The site on ribosomal protein uL22 from Candidatus Woykebacteria mixes two kinds of chemistry. Nonpolar side chains and threonines lie exposed on helices and adjoining loops, flanked by lysine and glutamine. A nanobody must cover the oily surface closely without burying polar groups that lack partners.

Target sequence: MEIVSSNKYIRISPRKVRLLSKKLENLPVGVAVTTLRFMPQKAAIPLIKVIKAATSDAEHNFKRDSQKLVIKKIEVNEGPTLKRSIPRSRGMSHPILKRTTHIKVTLTD

Starting nanobody: QVQLVESGGGLVQAEGSLRLSCLVSGDIPKGYIMGWYRQAPGKQREFVARILLFDIRDYADSVRGRFTISKDNSKKTLYLQMGSLQPEDTAVYYCRLESPNTYWGQGTQVTVSS

The two are predicted to dock like this:
């Protein structure tokens, strides 16, 4: 059985997320989350979030045993670029482009 | 099933050194956390050191700087190099593997005399 969860509009580059996510495939959810908590990379935070969301979904909505869940895959795609403006000198707005990343995790048992 | 066998314990004088080994056998899961715990007489088992995924190492404050955890994947062996040993380090040392089930070894006695 596969359980899917997504975390969208993450303000971390897709490359930085993929560096971590590649290492997590085919690992048990529990040891992956425990390890991610000790990692200094900012990308660990959204990965923990999406994995825990999928785990909770599996337990509560599909009655699966979280101890048997494995990360089948993590798909990391570039999301939309968000445009923001901030005031700058002489009344001119300066646009700031905010890259976003979408993470989709698939768990299996 | 996973089996863990500790070795390397013994009697050593204060300020001495010992190296513990833990041989892992059986159906070793993909992705696991390994570590060392210890239990002194009349006390609860306490965390000593562990290697998380990706070679991330975590130590209890009481041993940080004195103990070094390492592993050799080719030999399926976890090590604990213990230096600057004190009588307070006297305990049975247990190897632990987690993924997702928890496995313990039988323990090896370490005794540090003053």
């Amino acid at each position: 059985m596969e359980i899917v969860s997504s975390n969208k509009y993450i303000r971390i580059s897709p490359r930085k997320v993929r560096l971590l996510s590649k290492k997590l495939e085919n690992l048990p959810v529990g040891v992956a989350v425990t390890t991610l908590r000790f990692m200094p990379q900012k990308a660990a935070i959204p990965l923990i979030k999406v994995i825990k969301a999928a785990t909770s979904d599996a337990e509560h909505n599909f009655k699966r045993d979280s101890q048997k869940l494995v990360i089948k895959k993590i798909e990391v795609n570039e999301g939309p670029t968000l445009k923001r403006s901030i005031p700058r000198s002489r009344g001119m707005s300066h646009p700031i482009l905010k890259r976003t990343t979408h993470i989709k995790v698939t768990l299996t048992d | 099933q996973v089996q863990l066998v500790e070795s390397g314990g013994g009697l050593v004088q204060a300020e001495g050194s010992l190296r513990l080994s833990c041989l892992v056998s059986g159906d070793i899961p993909k992705g696991y956390i390994m570590g060392w715990y210890r239990q002194a007489p009349g006390k609860q088992r306490e965390f000593v050191a562990r290697i998380l995924l990706f070679d991330i190492r975590d130590y209890a404050d009481s041993v940080r700087g004195r103990f070094t955890i390492s592993k050799d994947n080719s030999k399926k062996t976890l090590y604990l190099q213990m230096g600057s040993l004190q009588p307070e380090d006297t305990a049975v040392y247990y190897c632990r593997l987690e993924s997702p089930n928890t496995y313990w070894g039988q323990g090896t006695q370490v005794t540090v005399s003053s």

Residues are numbered sequentially along each chain, not by an antibody scheme. Every structure and binding outcome here is a computed prediction, not a measurement.

At the start, the nanobody's CDR2 loop lies against target K23, L24, V31, T35, F38 and M39, while CDR1 reaches V31 and T34, and CDR3 reaches Q67. All mutations are in the binder. Each trial is compared with the reference, the best design so far.

## Trial 1

G31L changes a CDR1 glycine that grazes target L27, P28 and V31. In CDR2, L52I alters a contact with T35 and F38, and L53W replaces a leucine that touches V31 and T35. The variant ranks far worse. No reliable pose emerges, possibly because the added bulk cannot fit.

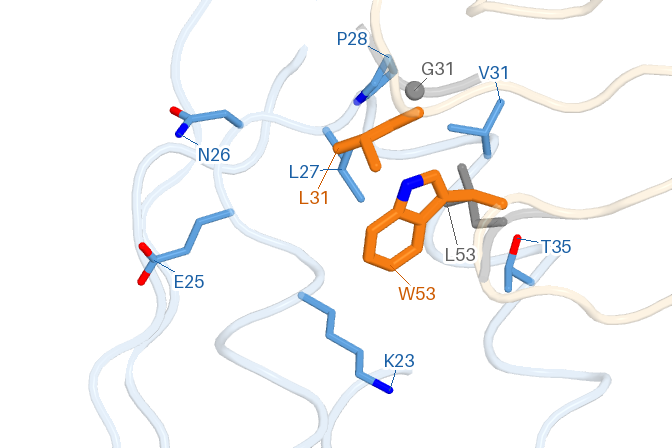
L53W and G31L (old side chains gray, new orange) overlaid on the reference pose near target L27, V31 and T35 (blue). Here and below, any dashes link polar atoms that lie close in one sampled model; the text counts only contacts that most of the models share.

## Trial 2

I33T replaces the CDR1 isoleucine resting on target V31 and T34, and R50D the CDR2 arginine against F38. This pair ranks far worse and leaves the pose uncertain. Both new side chains are shorter and probably offer too little nonpolar surface.

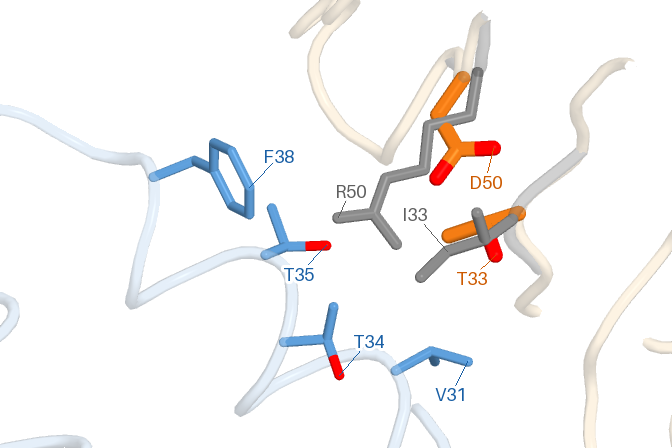
I33T and R50D overlaid on the reference pose near target V31, T34 and F38.

## Trial 3

E98D and S99R alter CDR3 residues that only brush target V31 and, for S99, P28. The result ranks far worse, with no dependable pose. Such light contacts explain little, though arginine may be awkward beside this nonpolar patch.

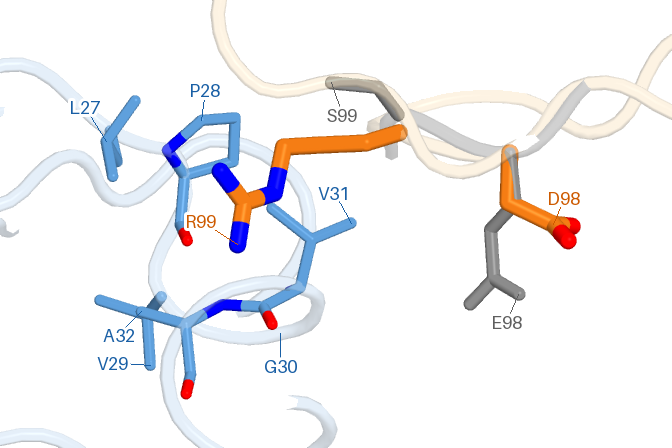
S99R and E98D overlaid on the reference pose near target P28 and V31.

## Trial 4

I33D puts a carboxylate where isoleucine meets target V31 and T34, while I56F enlarges the CDR2 residue touching M39. The design ranks far worse and cannot be placed with confidence. Burying a charge against valine is likely costly, but the phenylalanine could also contribute.

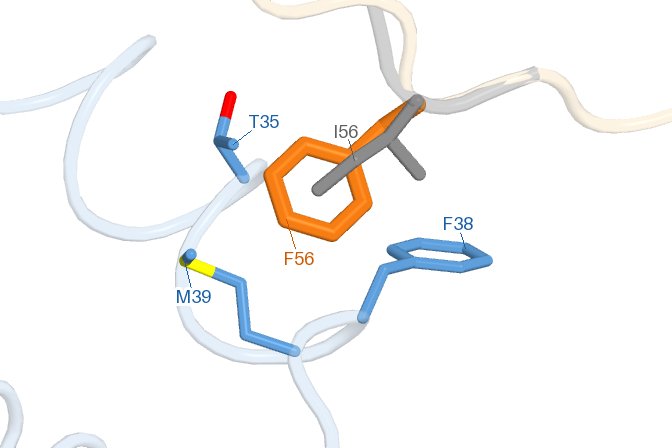
I56F overlaid on the reference pose near target F38 and M39.

## Trial 5

M34I changes a CDR1 residue with no lasting target contact. L53P replaces the leucine that touches target V31 and T35 and hydrogen-bonds to T35 through its backbone. The variant ranks better and becomes the reference.

P53 keeps only V31, and binder F54 loses target L24. However, binder L52 gains T34, I56 gains F38 and P100 gains P28. A slight reseating of the loops may outweigh the lost hydrogen bond, and either mutation could be responsible.

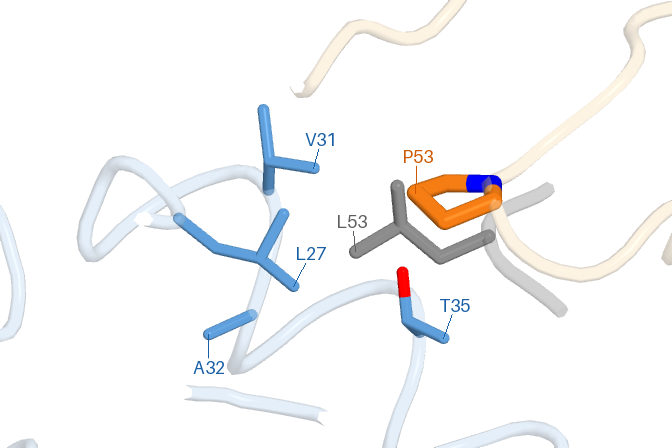
L53P beside target L27, V31 and T35.

## Trial 6

P53M replaces the proline on target V31, and S99M lengthens the serine skimming P28 and V31. Together they rank better, and both are carried forward.

M53 touches L27, V31 and T35 and restores the backbone hydrogen bond to T35. M99 reaches G30 and T34, and binder F54 regains L24. Flexible, unbranched methionine plausibly molds itself to this uneven surface.

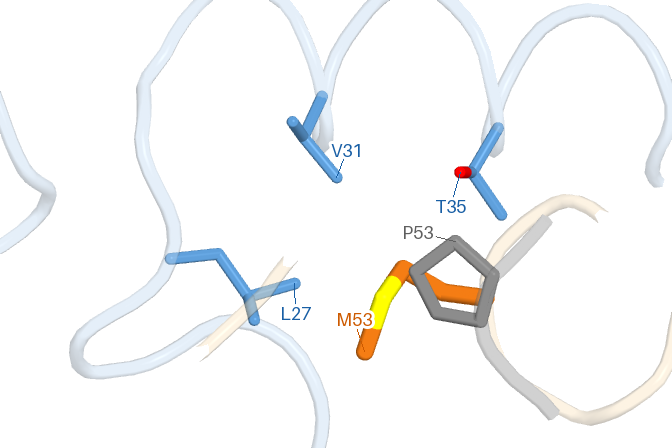
P53M beside target L27, V31 and T35.

## Trial 7

I56V trims the residue on target F38, and P100V replaces the CDR3 proline on P28. The pair ranks far worse. Both valines keep those partners, but binder L52 loses T34, and M99 loses G30 and T34. Small changes in shape seem to loosen the neighboring packing.

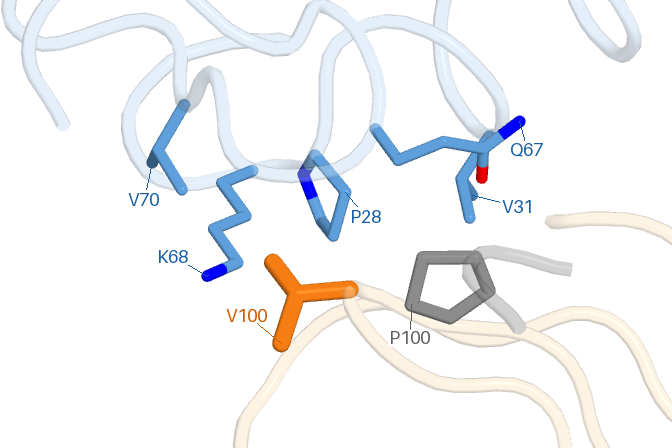
P100V beside target P28, Q67 and K68.

## Trial 8

R57K changes a CDR2 residue without a stable target contact, M99S removes the methionine on target G30 and T34, and P100T replaces the proline on P28. This combination ranks better, making it the new reference.

S99 makes only glancing contacts, and binder F54 again loses L24. T100, however, touches P28 and K68 and forms a backbone hydrogen bond to K68. Binder N101 also bonds to K68, and T102 to Q67. Removing proline frees a backbone NH and may let CDR3 settle along this polar edge. Valine brought no such bonds in trial 7, so threonine or the accompanying changes probably matter too.

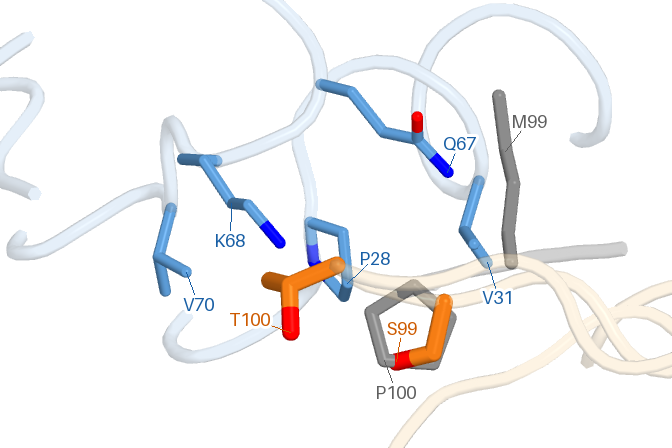
P100T and M99S near target P28, Q67 and K68, with the old binder overlaid on the new pose.

## Trial 9

I33F places a ring where isoleucine meets target V31 and T34, and I56V shortens the residue on F38. The variant ranks far worse. Both positions retain their partners, so the contacts do not explain the drop. I56V also appears in trial 7, which makes it a suspect, although it is never tested alone.

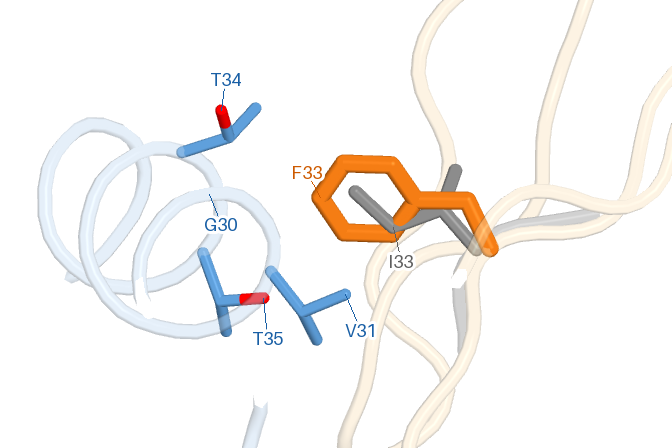
I33F beside target V31 and T34.

## Trial 10

L52N and F54S make two CDR2 residues polar: the leucine on target T35 and F38, and the phenylalanine spanning K23, T35 and M39. The design ranks far worse, and no convincing pose is found. It has probably given up too much hydrophobic surface at the center of the interface.

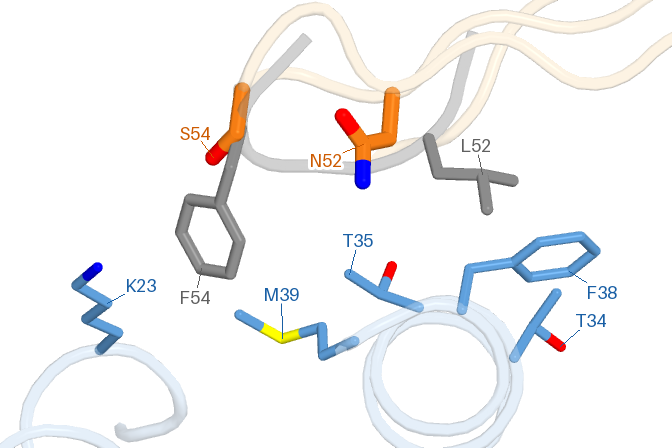
F54S and L52N overlaid on the reference pose near target K23, T35, F38 and M39.

## Trial 11

T100R replaces the threonine on target P28 and K68, and N101S shortens the asparagine bonded to K68. The ranking is essentially unchanged, so the reference stays.

R100 touches P28 and V70, keeps its backbone hydrogen bond to K68 and adds a bond to that lysine's backbone. S101 still bonds to K68. This edge appears to accept different side chains while the hydrogen bonds survive.

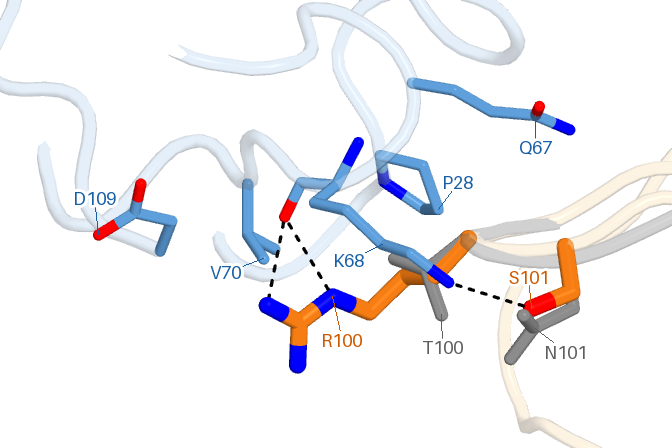
T100R and N101S beside target P28, K68 and V70.

## Trial 12

M53F replaces the methionine on target L27, V31 and T35, D58W enlarges the CDR2 aspartate on F38, and S99V alters a serine that skims P28, V31 and Q67. The three rank far worse and yield no trustworthy pose. As in trial 1, a large ring at position 53 may crowd the helix, though other mutations accompany it both times.

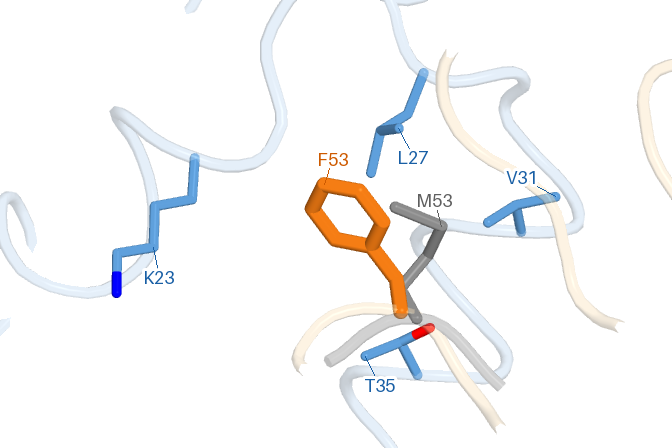
M53F beside target L27, V31 and T35.

## Trial 13

E98G and S99I change two residues lightly touching target V31, with S99 also near P28 and Q67. The outcome ranks far worse. G98 still grazes V31, but I99 has no lasting contact. Although binder T100 gains Q67, all three CDR3 hydrogen bonds to K68 and Q67 disappear. Positions 98 and 99 may therefore help shape the loop.

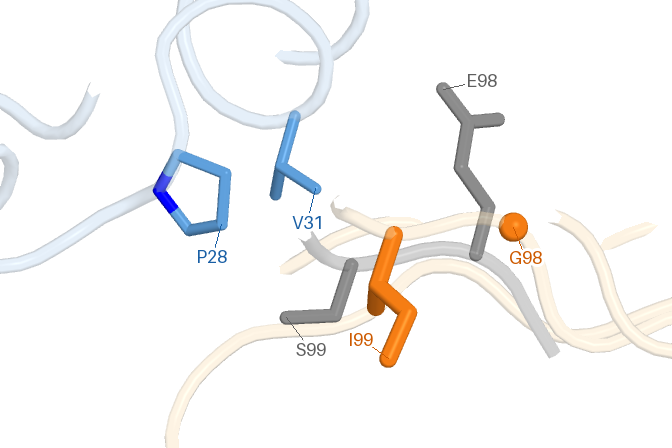
S99I and E98G beside target P28 and V31.

## Trial 14

G31F enlarges the glycine near target L27, P28 and V31, I56S replaces the isoleucine on F38, and T102Q lengthens the threonine bonded to Q67. This set ranks far worse. F31 finds N26 and L27, but S56 lets go of F38, Q102 loses the hydrogen bond and binder L52 loses T35. The peripheral gain apparently cannot offset these losses.

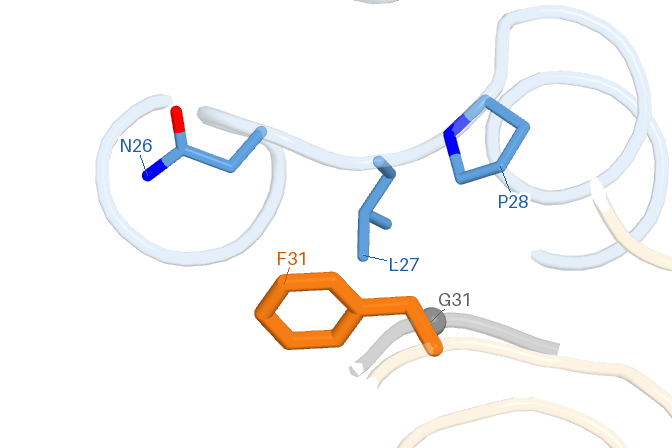
G31F beside target N26, L27 and P28.

## Trial 15

I33F alters the contact with target V31 and T34, L52E charges the position on T35 and F38, and N101Y replaces a hydrogen-bond partner of K68. The variant ranks far worse, with its placement unresolved. A carboxylate buried against F38 is one plausible cause, and the two added rings are another.

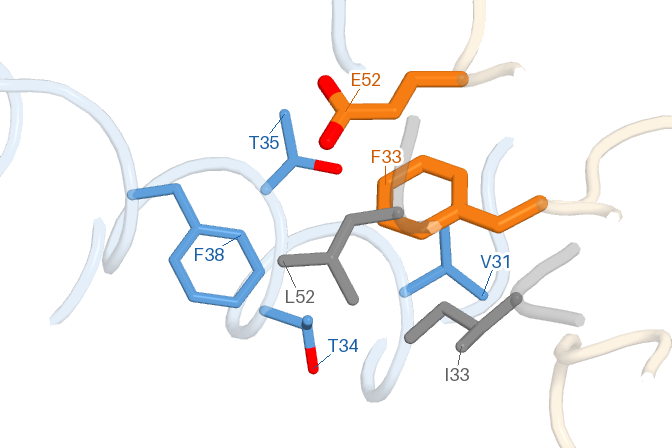
I33F and L52E beside target V31, T34, T35 and F38.

## Trial 16

S99G removes a side chain skimming target P28, V31 and Q67, and T100Y replaces the threonine on P28 and K68. The pair ranks worse. G99 keeps the light contacts, while Y100 touches K68 and V70 but leaves P28. The hydrogen bonds from positions 100 to 102 are lost, suggesting that extra flexibility or the ring displaces CDR3.

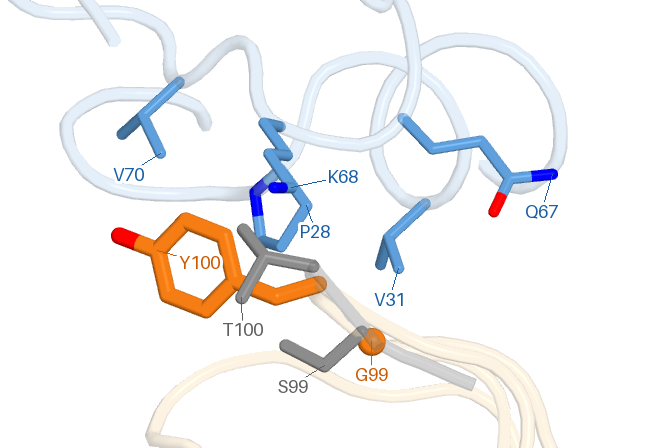
T100Y and S99G beside target P28, K68 and V70.

## Trial 17

L52S, I56L and D58E change three residues touching target F38, of which L52 also meets T35. The design ranks far worse. L56 and E58 keep F38, and L56 adds M39, but S52 merely grazes T35. Binder M53 loses L27, V31 and its hydrogen bond to T35, suggesting that the native packing around F38 helps hold it in place.

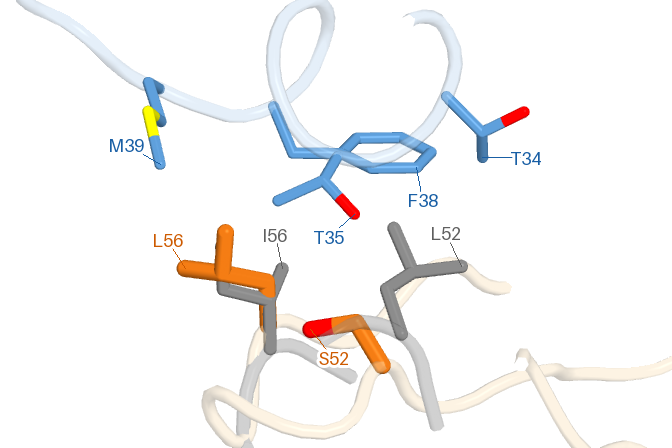
I56L and L52S beside target T35, F38 and M39.

## Trial 18

L52I, I56T and D58N make conservative changes in size at the same three positions around target F38. They rank far worse. All three still touch F38, and I52 contacts both T34 and T35, but binder M53 loses its hydrogen bond to T35. Since trial 5 improves without that bond, altered branching or added polarity at position 56 may matter as well.

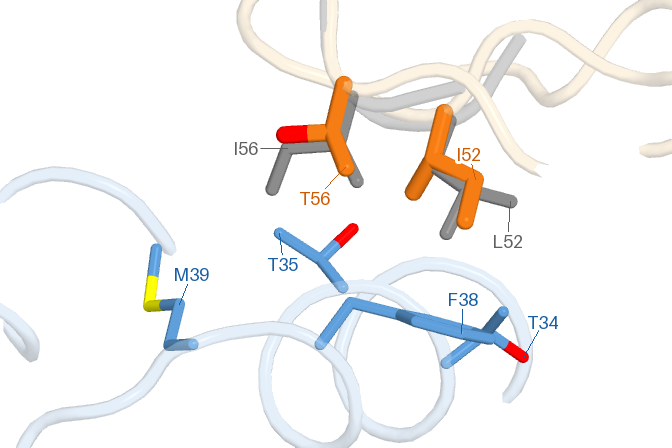
L52I and I56T beside target T34, T35 and F38.

## What the target wants

The best design is the one from trial 8. It carries M34I, L53M, R57K and P100T, ranks far better than the start and has a confidently predicted interface.

Final nanobody: QVQLVESGGGLVQAEGSLRLSCLVSGDIPKGYIIGWYRQAPGKQREFVARILMFDIKDYADSVRGRFTISKDNSKKTLYLQMGSLQPEDTAVYYCRLESTNTYWGQGTQVTVSS

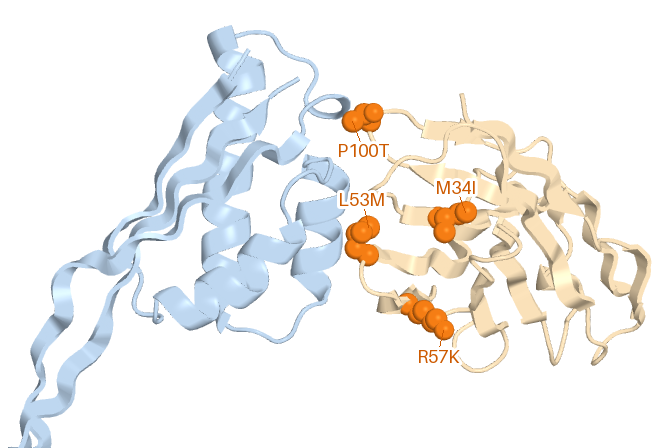
The final complex, with the target pale blue, the binder pale orange and side chains that differ from the start as orange spheres.

The predictions favor a closely fitted hydrophobic center. Binder I33 covers target V31 and T34, L52 covers T35 and F38, and F54 spans K23, T35 and M39. I56 and D58 also rest on F38. Position 53 suits a nonaromatic, nonpolar side chain, with methionine reaching L27, V31 and T35 while keeping a backbone hydrogen bond.

At the polar edge, the predictions favor a CDR3 that hydrogen-bonds to target K68 and Q67. Threonine or arginine serves at position 100, asparagine or serine at 101 and threonine at 102, with E98 and S99 preceding them.

They disfavor polar or charged replacements at 33, 52, 54 and 56, large rings at 33 and 53, and changes that pull CDR3 from its partners. Even conservative swaps around F38 fare poorly. Because every trial combines mutations, these preferences for individual positions remain inferences.